# Design review: a minibinder against a LiaF-like C-terminal domain

Target sequence: MVHSEVTFGAVKQIVVDPIFKGADIKTTFGSTLIDLRRTSLENPETYIDVESTFSSIELFVPNTWMVVSKANADFGGIDDKRFHSGFIEIDNSRKVIIRGKLVFSGLEIKN

Starting binder, 76 residues: SNNNAVGLYVGAEGIIEILRRLTGGRLEIEYEVVEDPEETLDNIEEMLEEIYEEYKDDPDIAKAAEIALEIVRKLQ

Co-folded model of the target and the binder:
């Protein structure tokens, strides 16, 4: 389980766990970068819980992962900027679900 | 790594970008980010108060500035 919390700062975390079991991200007046490109999914649903205020979050996520956004956003949002070619098969049997709240915050999903 | 100036700058620029979007790109305001988080929050609060007063007749902009002010004040 990944835990990242920062206030007035920046954090960068590269996840190398064999299986990604979820994340709890809390950022206030900050910048958070979480890189998931070296881990894998095992469960049908894996959760990323976000509490972000006056912050920027970047998630680097394999473009084969299905990501579903269920977070509430006030003055901000979640933008999936991953590149998918016609040869990339998304595994829809294993989802990453982003939930929580963003206020004056952006979250970008990149690969 | 944690760096107060980086986080404060990111937060301040995020607020400005949202408010600039709401004003149609016509937002002209100044603020200062310094190493001291308490002083920087004071500067951001002052900036938000100026925006609120200038745009208080626009309900979308006034609400955005008011919400941002509430949060900034709680951090102090």

The target comes from a termite gut metagenome and is annotated as a cell wall-active antibiotics response LiaF-like C-terminal domain-containing protein; the sequence may be just one domain of it. Nothing here is measured: all structures and binding effects are computational predictions.

The site combines target loop residues Phe8, Phe29, Phe54, Phe75 and Phe104 with mostly small strand residues, including Gly9, Ala10, Thr28, Gly30, Thr53, Ser55, Ser56 and Ser105. The binder meets it mainly through helices 1 and 3, with Leu41 and Ile44 of helix 2 also contributing. Each variant is built on and compared with the reference, the best design so far, which is initially the starting binder.

## p.Gly7Thr/p.Leu8Ile

In binder helix 1, Gly7 grazes target Phe8, Gly9, Phe29 and Gly30, while Leu8 rests against both of those phenylalanines. The p.Gly7Thr/p.Leu8Ile variant is classified by prediction as strongly affinity-reducing. No reliable pose emerges. Both new side chains branch at the beta carbon, which may crowd a close approach and strain the helix, but their effects cannot be separated.

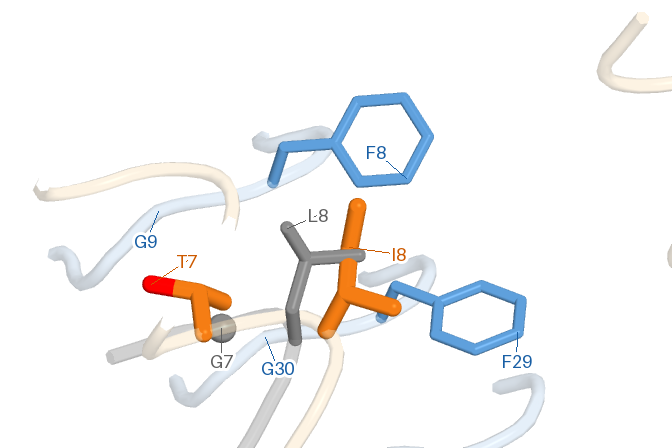
Binder p.Gly7Thr/p.Leu8Ile near target Phe8, Gly9, Phe29 and Gly30, with old side chains gray, new ones orange and target residues blue. The close-ups each come from a single predicted structure, whose polar contacts are dashed; the text counts only contacts that most of the models share.

## p.Ile71His/p.Leu75Asn

The binder is altered in helix 3, where Ile71 lies against target Thr53 and Phe54, and Leu75 against target Thr28 and Phe29. Its predicted grip is thereby loosened. The binding arrangement becomes uncertain. Polar side chains are costly to bury without hydrogen-bond partners, and aromatic rings probably compensate poorly.

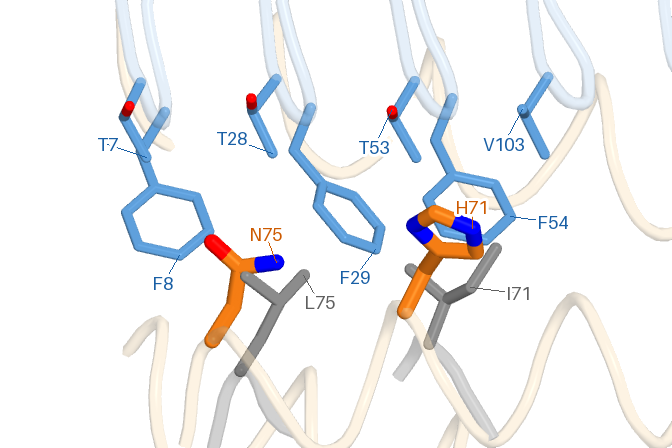
Binder p.Ile71His/p.Leu75Asn beside target Thr28, Phe29, Thr53 and Phe54.

## p.Leu8His/p.Ala64Arg

Binder Leu8 contacts target Phe8 and Phe29, and Ala64 in helix 3 contacts target Phe75. The predicted outcome of replacing both is a large loss of affinity. The model cannot place this binder with confidence. Either a polar ring or a long, charged side chain could disrupt these nonpolar contacts.

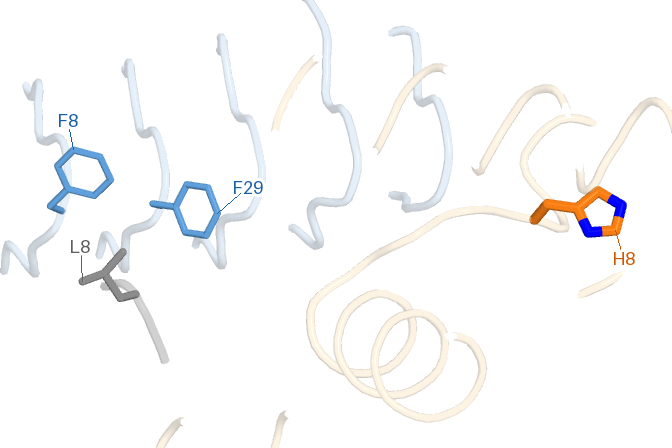
Binder p.Leu8His near target Phe8 and Phe29, with the variant laid onto the reference pose.

## p.Leu8Ile/p.Val10Met

These helix 1 replacements affect binder Leu8, against target Phe8 and Phe29, and binder Val10, against target Ser55 and Ser56. The variant is expected to lose affinity. It has no dependable pose. Both positions stay hydrophobic, so shape is the likelier problem. Every replacement of Leu8 so far accompanies a predicted loss, though always alongside another change.

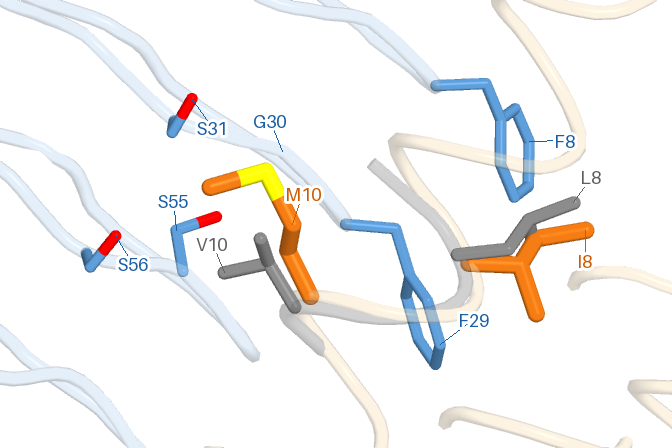
Binder p.Leu8Ile/p.Val10Met near target Phe8, Phe29, Ser55 and Ser56.

## p.Ile15Leu/p.Ile71Val

Binder Ile15 in helix 1 and Ile71 in helix 3 share target Phe54, and Ile71 also meets target Thr53. Modelled with the target, the variant is seemingly a weaker binder. Its placement is unresolved. Shifting one branch and removing one carbon are conservative changes, which suggests a closely fitted seat around that ring.

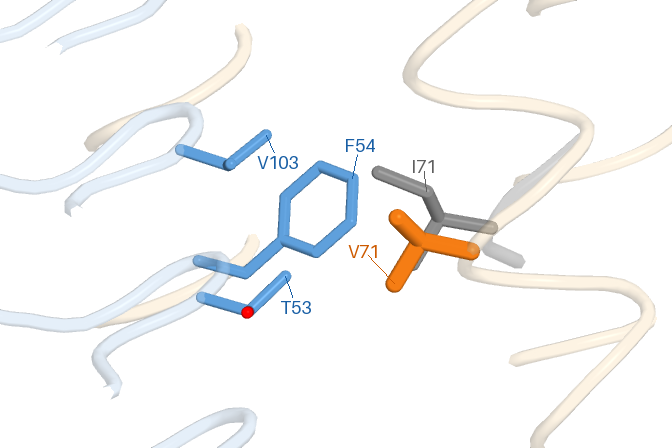
Binder p.Ile71Val beside target Thr53, Phe54 and Val103.

## p.Ile18Tyr/p.Leu22Asp

In binder helix 1, Ile18 leans on target Phe75 and Phe104, while Leu22 has no lasting target contact. Grafting p.Ile18Tyr/p.Leu22Asp onto the reference loosens its predicted grip. No trustworthy complex results. The tyrosine adds bulk, and aspartate, a poor helix former, may unsettle the binder's own fold; this pair cannot show which matters.

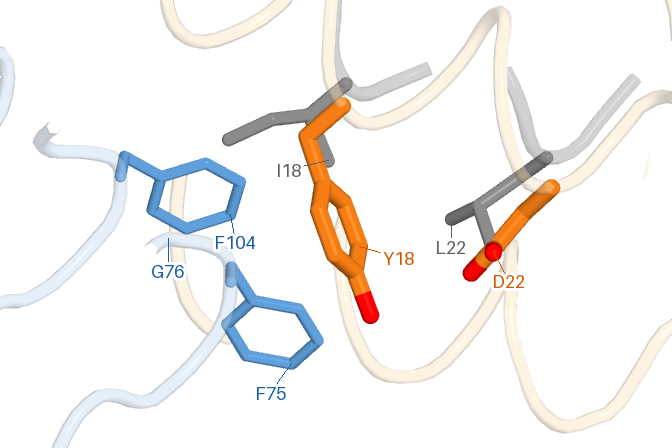
Binder p.Ile18Tyr/p.Leu22Asp near target Phe75, Gly76 and Phe104.

## p.Ala64Leu

Only the helix 3 alanine against target Phe75 changes here. The computed classification is strongly affinity-reducing. The pose cannot be established. Leucine is nonpolar and favors helices, so size is the likely cause: binder position 64 seems to have little spare room, consistent with the earlier arginine variant.

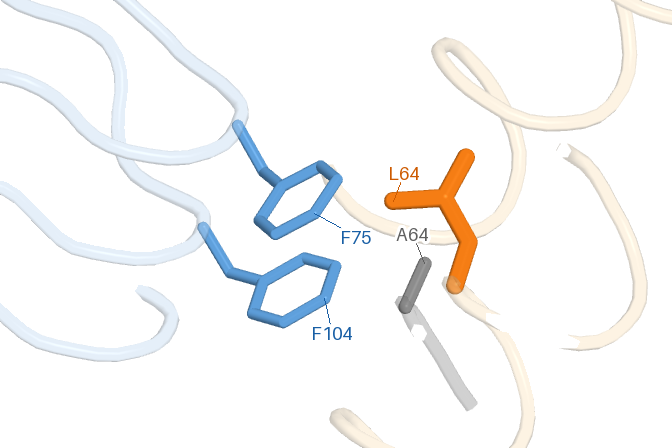
Binder p.Ala64Leu beside target Phe75 and Phe104.

## p.Leu75Tyr

The binder is altered near the end of helix 3, where Leu75 touches target Thr28 and Phe29. Its modelled grip is thereby loosened. No convincing arrangement is found. A rigid ring with a polar tip probably fits this spot less well than an aliphatic side chain, despite the aromatic surroundings.

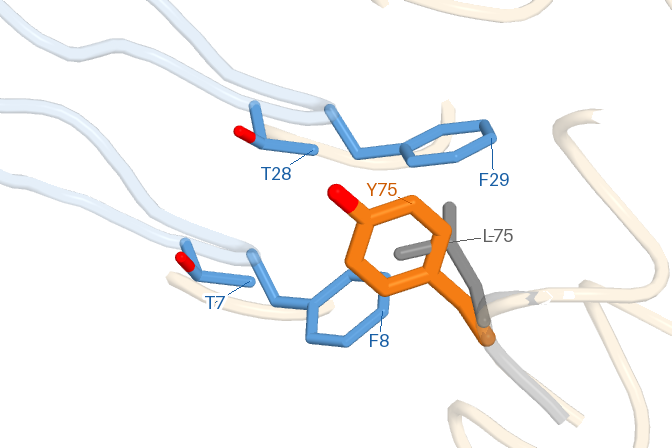
Binder p.Leu75Tyr near target Phe8, Thr28 and Phe29.

## p.Ser1Ile/p.Asn3Tyr

Binder Ser1, in the N-terminal loop, forms a backbone hydrogen bond with target Ala10, and Asn3 in helix 1 brushes target Phe8, Gly9 and Ala10. The predicted outcome is a loss of affinity. The docking is uncertain. A backbone bond does not require serine, so the old contacts explain little; added bulk may disturb how the terminus lies.

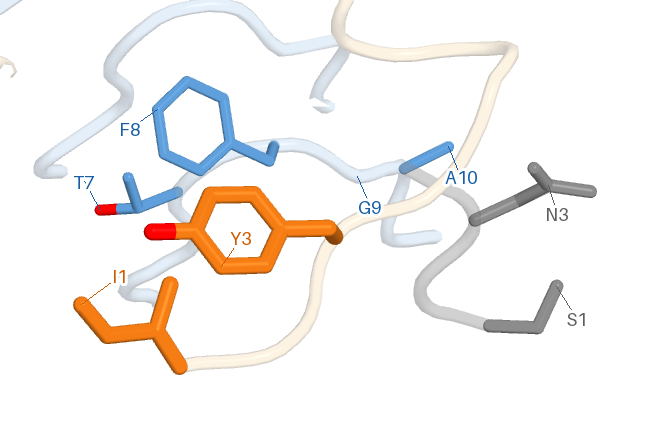
Binder p.Ser1Ile/p.Asn3Tyr near target Phe8, Gly9 and Ala10, with the variant laid onto the reference pose.

## p.Gly14Met/p.Ile67Ala

Binder Gly14 in helix 1 makes no persistent target contact, while Ile67 in helix 3 presses on target Phe75 and Phe104. The variant is expected to gain substantial affinity, and it becomes the reference.

Binder Met14 now reaches target Ser55, Phe104 and Ser105. Binder Ala67 keeps only target Phe75, and binder Leu75 adds target Phe54. Moving bulk from helix 3 to helix 1 may seat target Phe104 better, and replacing glycine may also steady helix 1. Neither replacement is tested alone, so the credit belongs to the pair.

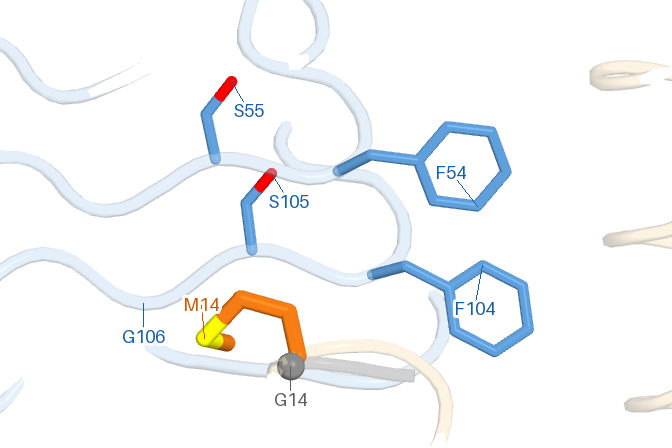
Binder p.Gly14Met beside target Phe54, Ser55, Phe104 and Ser105.

## p.Met14Ala/p.Ile18Tyr

In the new reference, binder Met14 meets target Ser55, Phe104 and Ser105, and binder Ile18 meets target Phe75 and Phe104. In the modelled complex, this variant is seemingly no different as a binder, and it is not kept.

Binder Ala14 touches target Phe54, and Tyr18 retains both of the isoleucine's partners. Binder Ile15 gains target Phe104, while Ala68 loses target Phe54. The larger ring may offset the smaller alanine. Methionine is thus dispensable in this combination, and tyrosine is tolerated, so its earlier loss may reflect the accompanying aspartate or the different background.

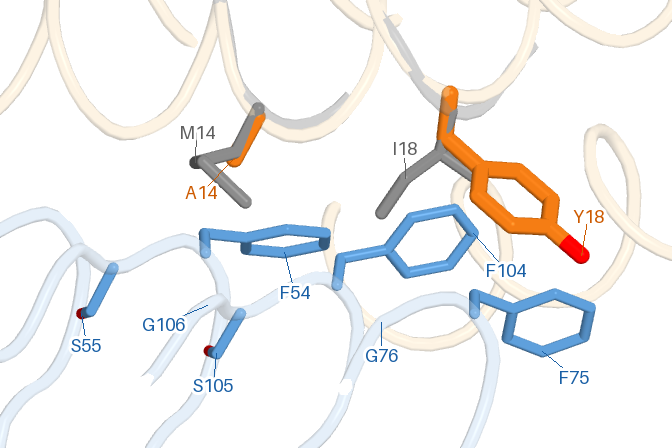
Binder p.Met14Ala/p.Ile18Tyr near target Phe54, Ser55, Phe75 and Phe104.

## p.Gly11Val/p.Ala12Pro

In binder helix 1, Gly11 skims target Phe29 and Phe54, and Ala12 lightly touches target Phe29. Grafting the pair onto the reference greatly loosens its predicted grip. No credible pose remains. Valine may intrude where glycine lets the rings approach, while proline removes a helical backbone hydrogen bond; either could suffice.

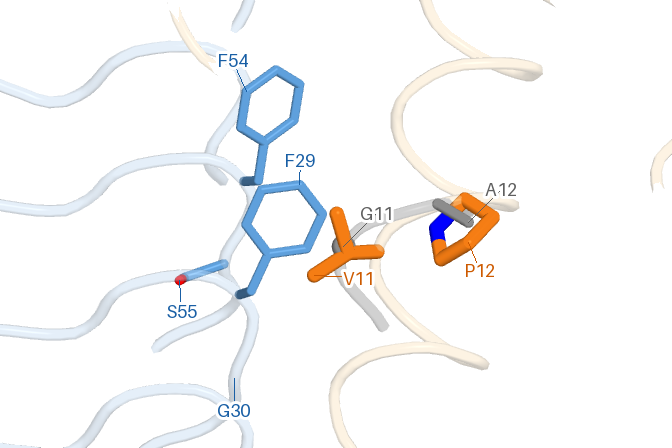
Binder p.Gly11Val/p.Ala12Pro near target Phe29, Gly30, Phe54 and Ser55.

## p.Ala12Tyr/p.Ala68Tyr

Binder Ala12 sits at the edge of target Phe29, and Ala68 in helix 3 nestles against target Phe54 and Phe104. The variant's predicted classification is strongly affinity-reducing. Its position on the target is unclear. Two large rings replace two methyl groups, plausibly taking space that the target's own rings need.

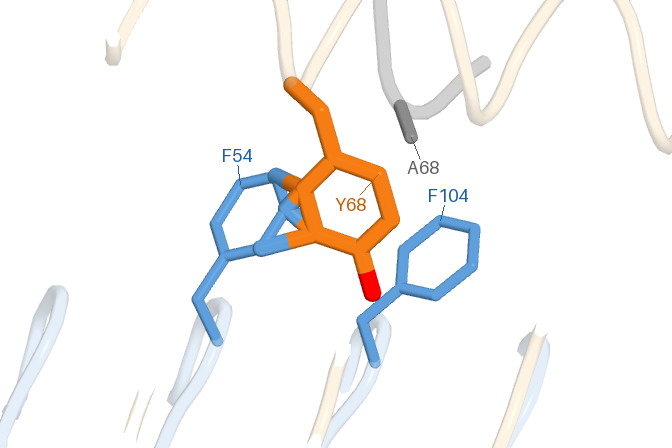
Binder p.Ala68Tyr beside target Phe54 and Phe104.

## p.Ile71Trp/p.Leu75Arg

The binder is altered at Ile71, which contacts target Thr53 and Phe54, and Leu75, which now spans target Thr28, Phe29 and Phe54. Its computed grip is thereby much loosened. The complex is poorly defined. Bulk and charge both seem ill suited here, in keeping with the other variants at these helix 3 positions.

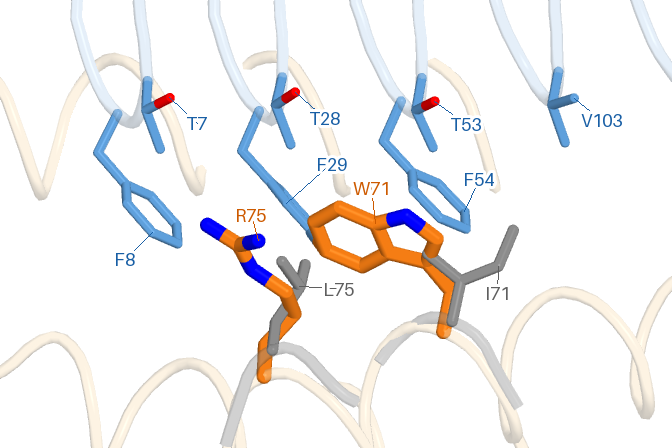
Binder p.Ile71Trp/p.Leu75Arg near target Thr28, Phe29, Thr53 and Phe54.

## p.Asn4Ile

Binder Asn4, early in helix 1, lies against target Phe8 and shares a backbone hydrogen bond with it. The predicted outcome is a gain of affinity, and the variant becomes the reference.

Binder Ile4 only grazes target Phe8 and Gly9, without the hydrogen bond, while binder Met14 adds target Phe54. The local contacts do not explain the gain; helix 1 may settle differently along the site.

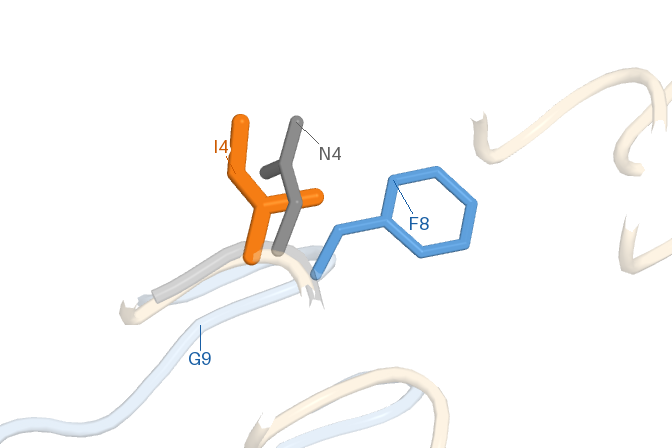
Binder p.Asn4Ile beside target Phe8 and Gly9.

## p.Asn43Ser

Binder Asn43 in helix 2 has no regular partner on the target. The variant is expected to keep about the affinity of the reference, which stays in place. Serine likewise makes no lasting contact, so this exchange of small polar residues probably leaves the interface undisturbed.

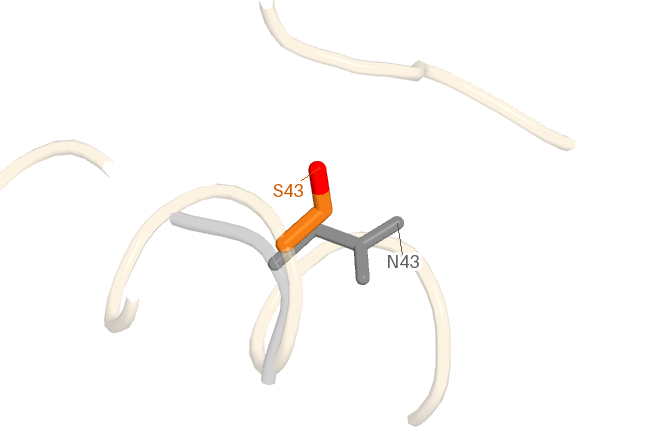
Binder p.Asn43Ser, with no target residue close enough to draw.

## p.Ile15Val

Binder Ile15 in helix 1 rests on target Phe54. Modelled in the complex, the valine variant is seemingly a weaker binder. Binder Val15 still reaches that ring and Leu8 picks up target Phe29, but binder Leu75 loses target Phe54. One carbon less may slacken the packing around the ring. Together with the earlier leucine variant, this suggests that isoleucine's particular shape matters.

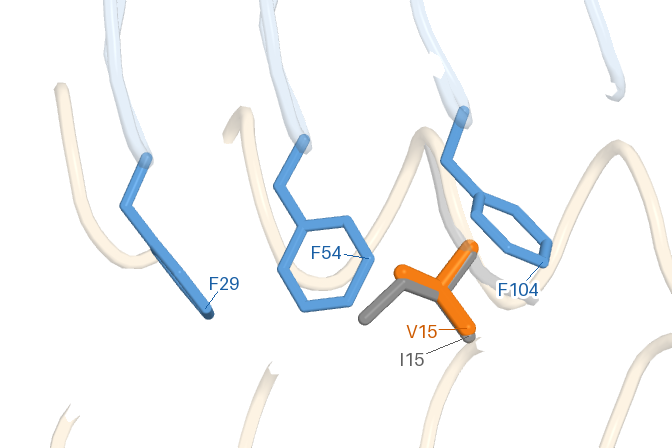
Binder p.Ile15Val near target Phe29, Phe54 and Phe104.

## p.Ala68Pro

Binder Ala68 faces target Phe54 and Phe104 from within helix 3. Grafting p.Ala68Pro onto the reference greatly loosens its modelled grip. No pose can be trusted. Proline probably distorts a helix that carries several contacts. Taken with the tyrosine variant, this points to a need for a small residue that also suits a helix.

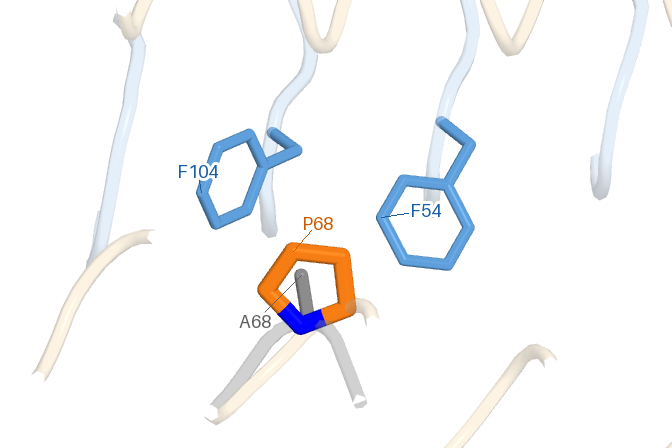
Binder p.Ala68Pro beside target Phe54 and Phe104.

## p.Asp42Ser

Binder Asp42 in helix 2 makes no sustained contact with the target. The computed classification is approximately affinity-neutral, and the reference is retained. Serine also stays clear of the target, suggesting that the charge here contributes little to the interface.

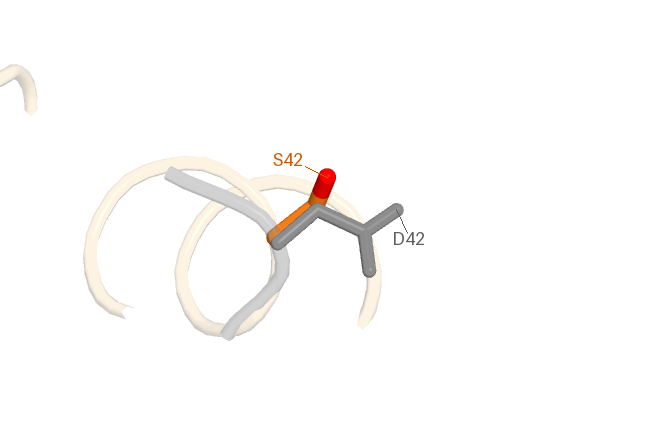
Binder p.Asp42Ser, with no target residue near enough to show.

## The resulting design

The best design carries p.Asn4Ile/p.Gly14Met/p.Ile67Ala. It is predicted to bind far better than the starting binder, and its modelled interface is confident.

Final binder sequence: SNNIAVGLYVGAEMIIEILRRLTGGRLEIEYEVVEDPEETLDNIEEMLEEIYEEYKDDPDIAKAAEAALEIVRKLQ

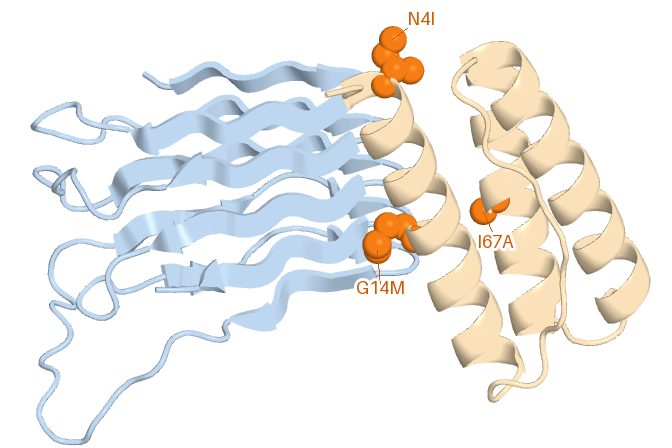
The whole final complex, with the target pale blue, the binder pale orange and the side chains that differ from the start as orange spheres.

## What this target wants from a binder

The predictions favor a closely fitted, largely aliphatic surface around the target's phenylalanines. Target Phe54 is central, meeting binder Met14, Ile15, Ala68, Ile71, Val72 and Leu75. Target Phe8 and Phe29 are covered by binder Leu8, Pro37, Leu41, Ile44 and Leu75, and target Phe75 and Phe104 by binder Met14, Ile18, Ala64, Ala67 and Ala68. Binder Val6 rests on target Ala10, and Val10 on target Gly30, Ser55 and Ser56.

On the binder, single replacements support isoleucine at 15, leucine at 75 and alanine at 64 and 68. They also favor isoleucine at 4, although it makes little contact. Paired replacements argue less firmly for keeping Leu8, Val10 and Ile71, and the small Gly7, Gly11 and Ala12. Positions 14, 18 and 67 are best considered together: with Ala67, Met14 plus Ile18 and Ala14 plus Tyr18 fare about equally. Positions 42 and 43 each accept serine with no predicted benefit.

The predictions disfavor bulk at the small, close-fitting positions, polar or charged groups against the phenylalanines, and proline within helices 1 and 3. Even around these aromatic rings, they favor matching the available space over simply adding hydrophobic surface.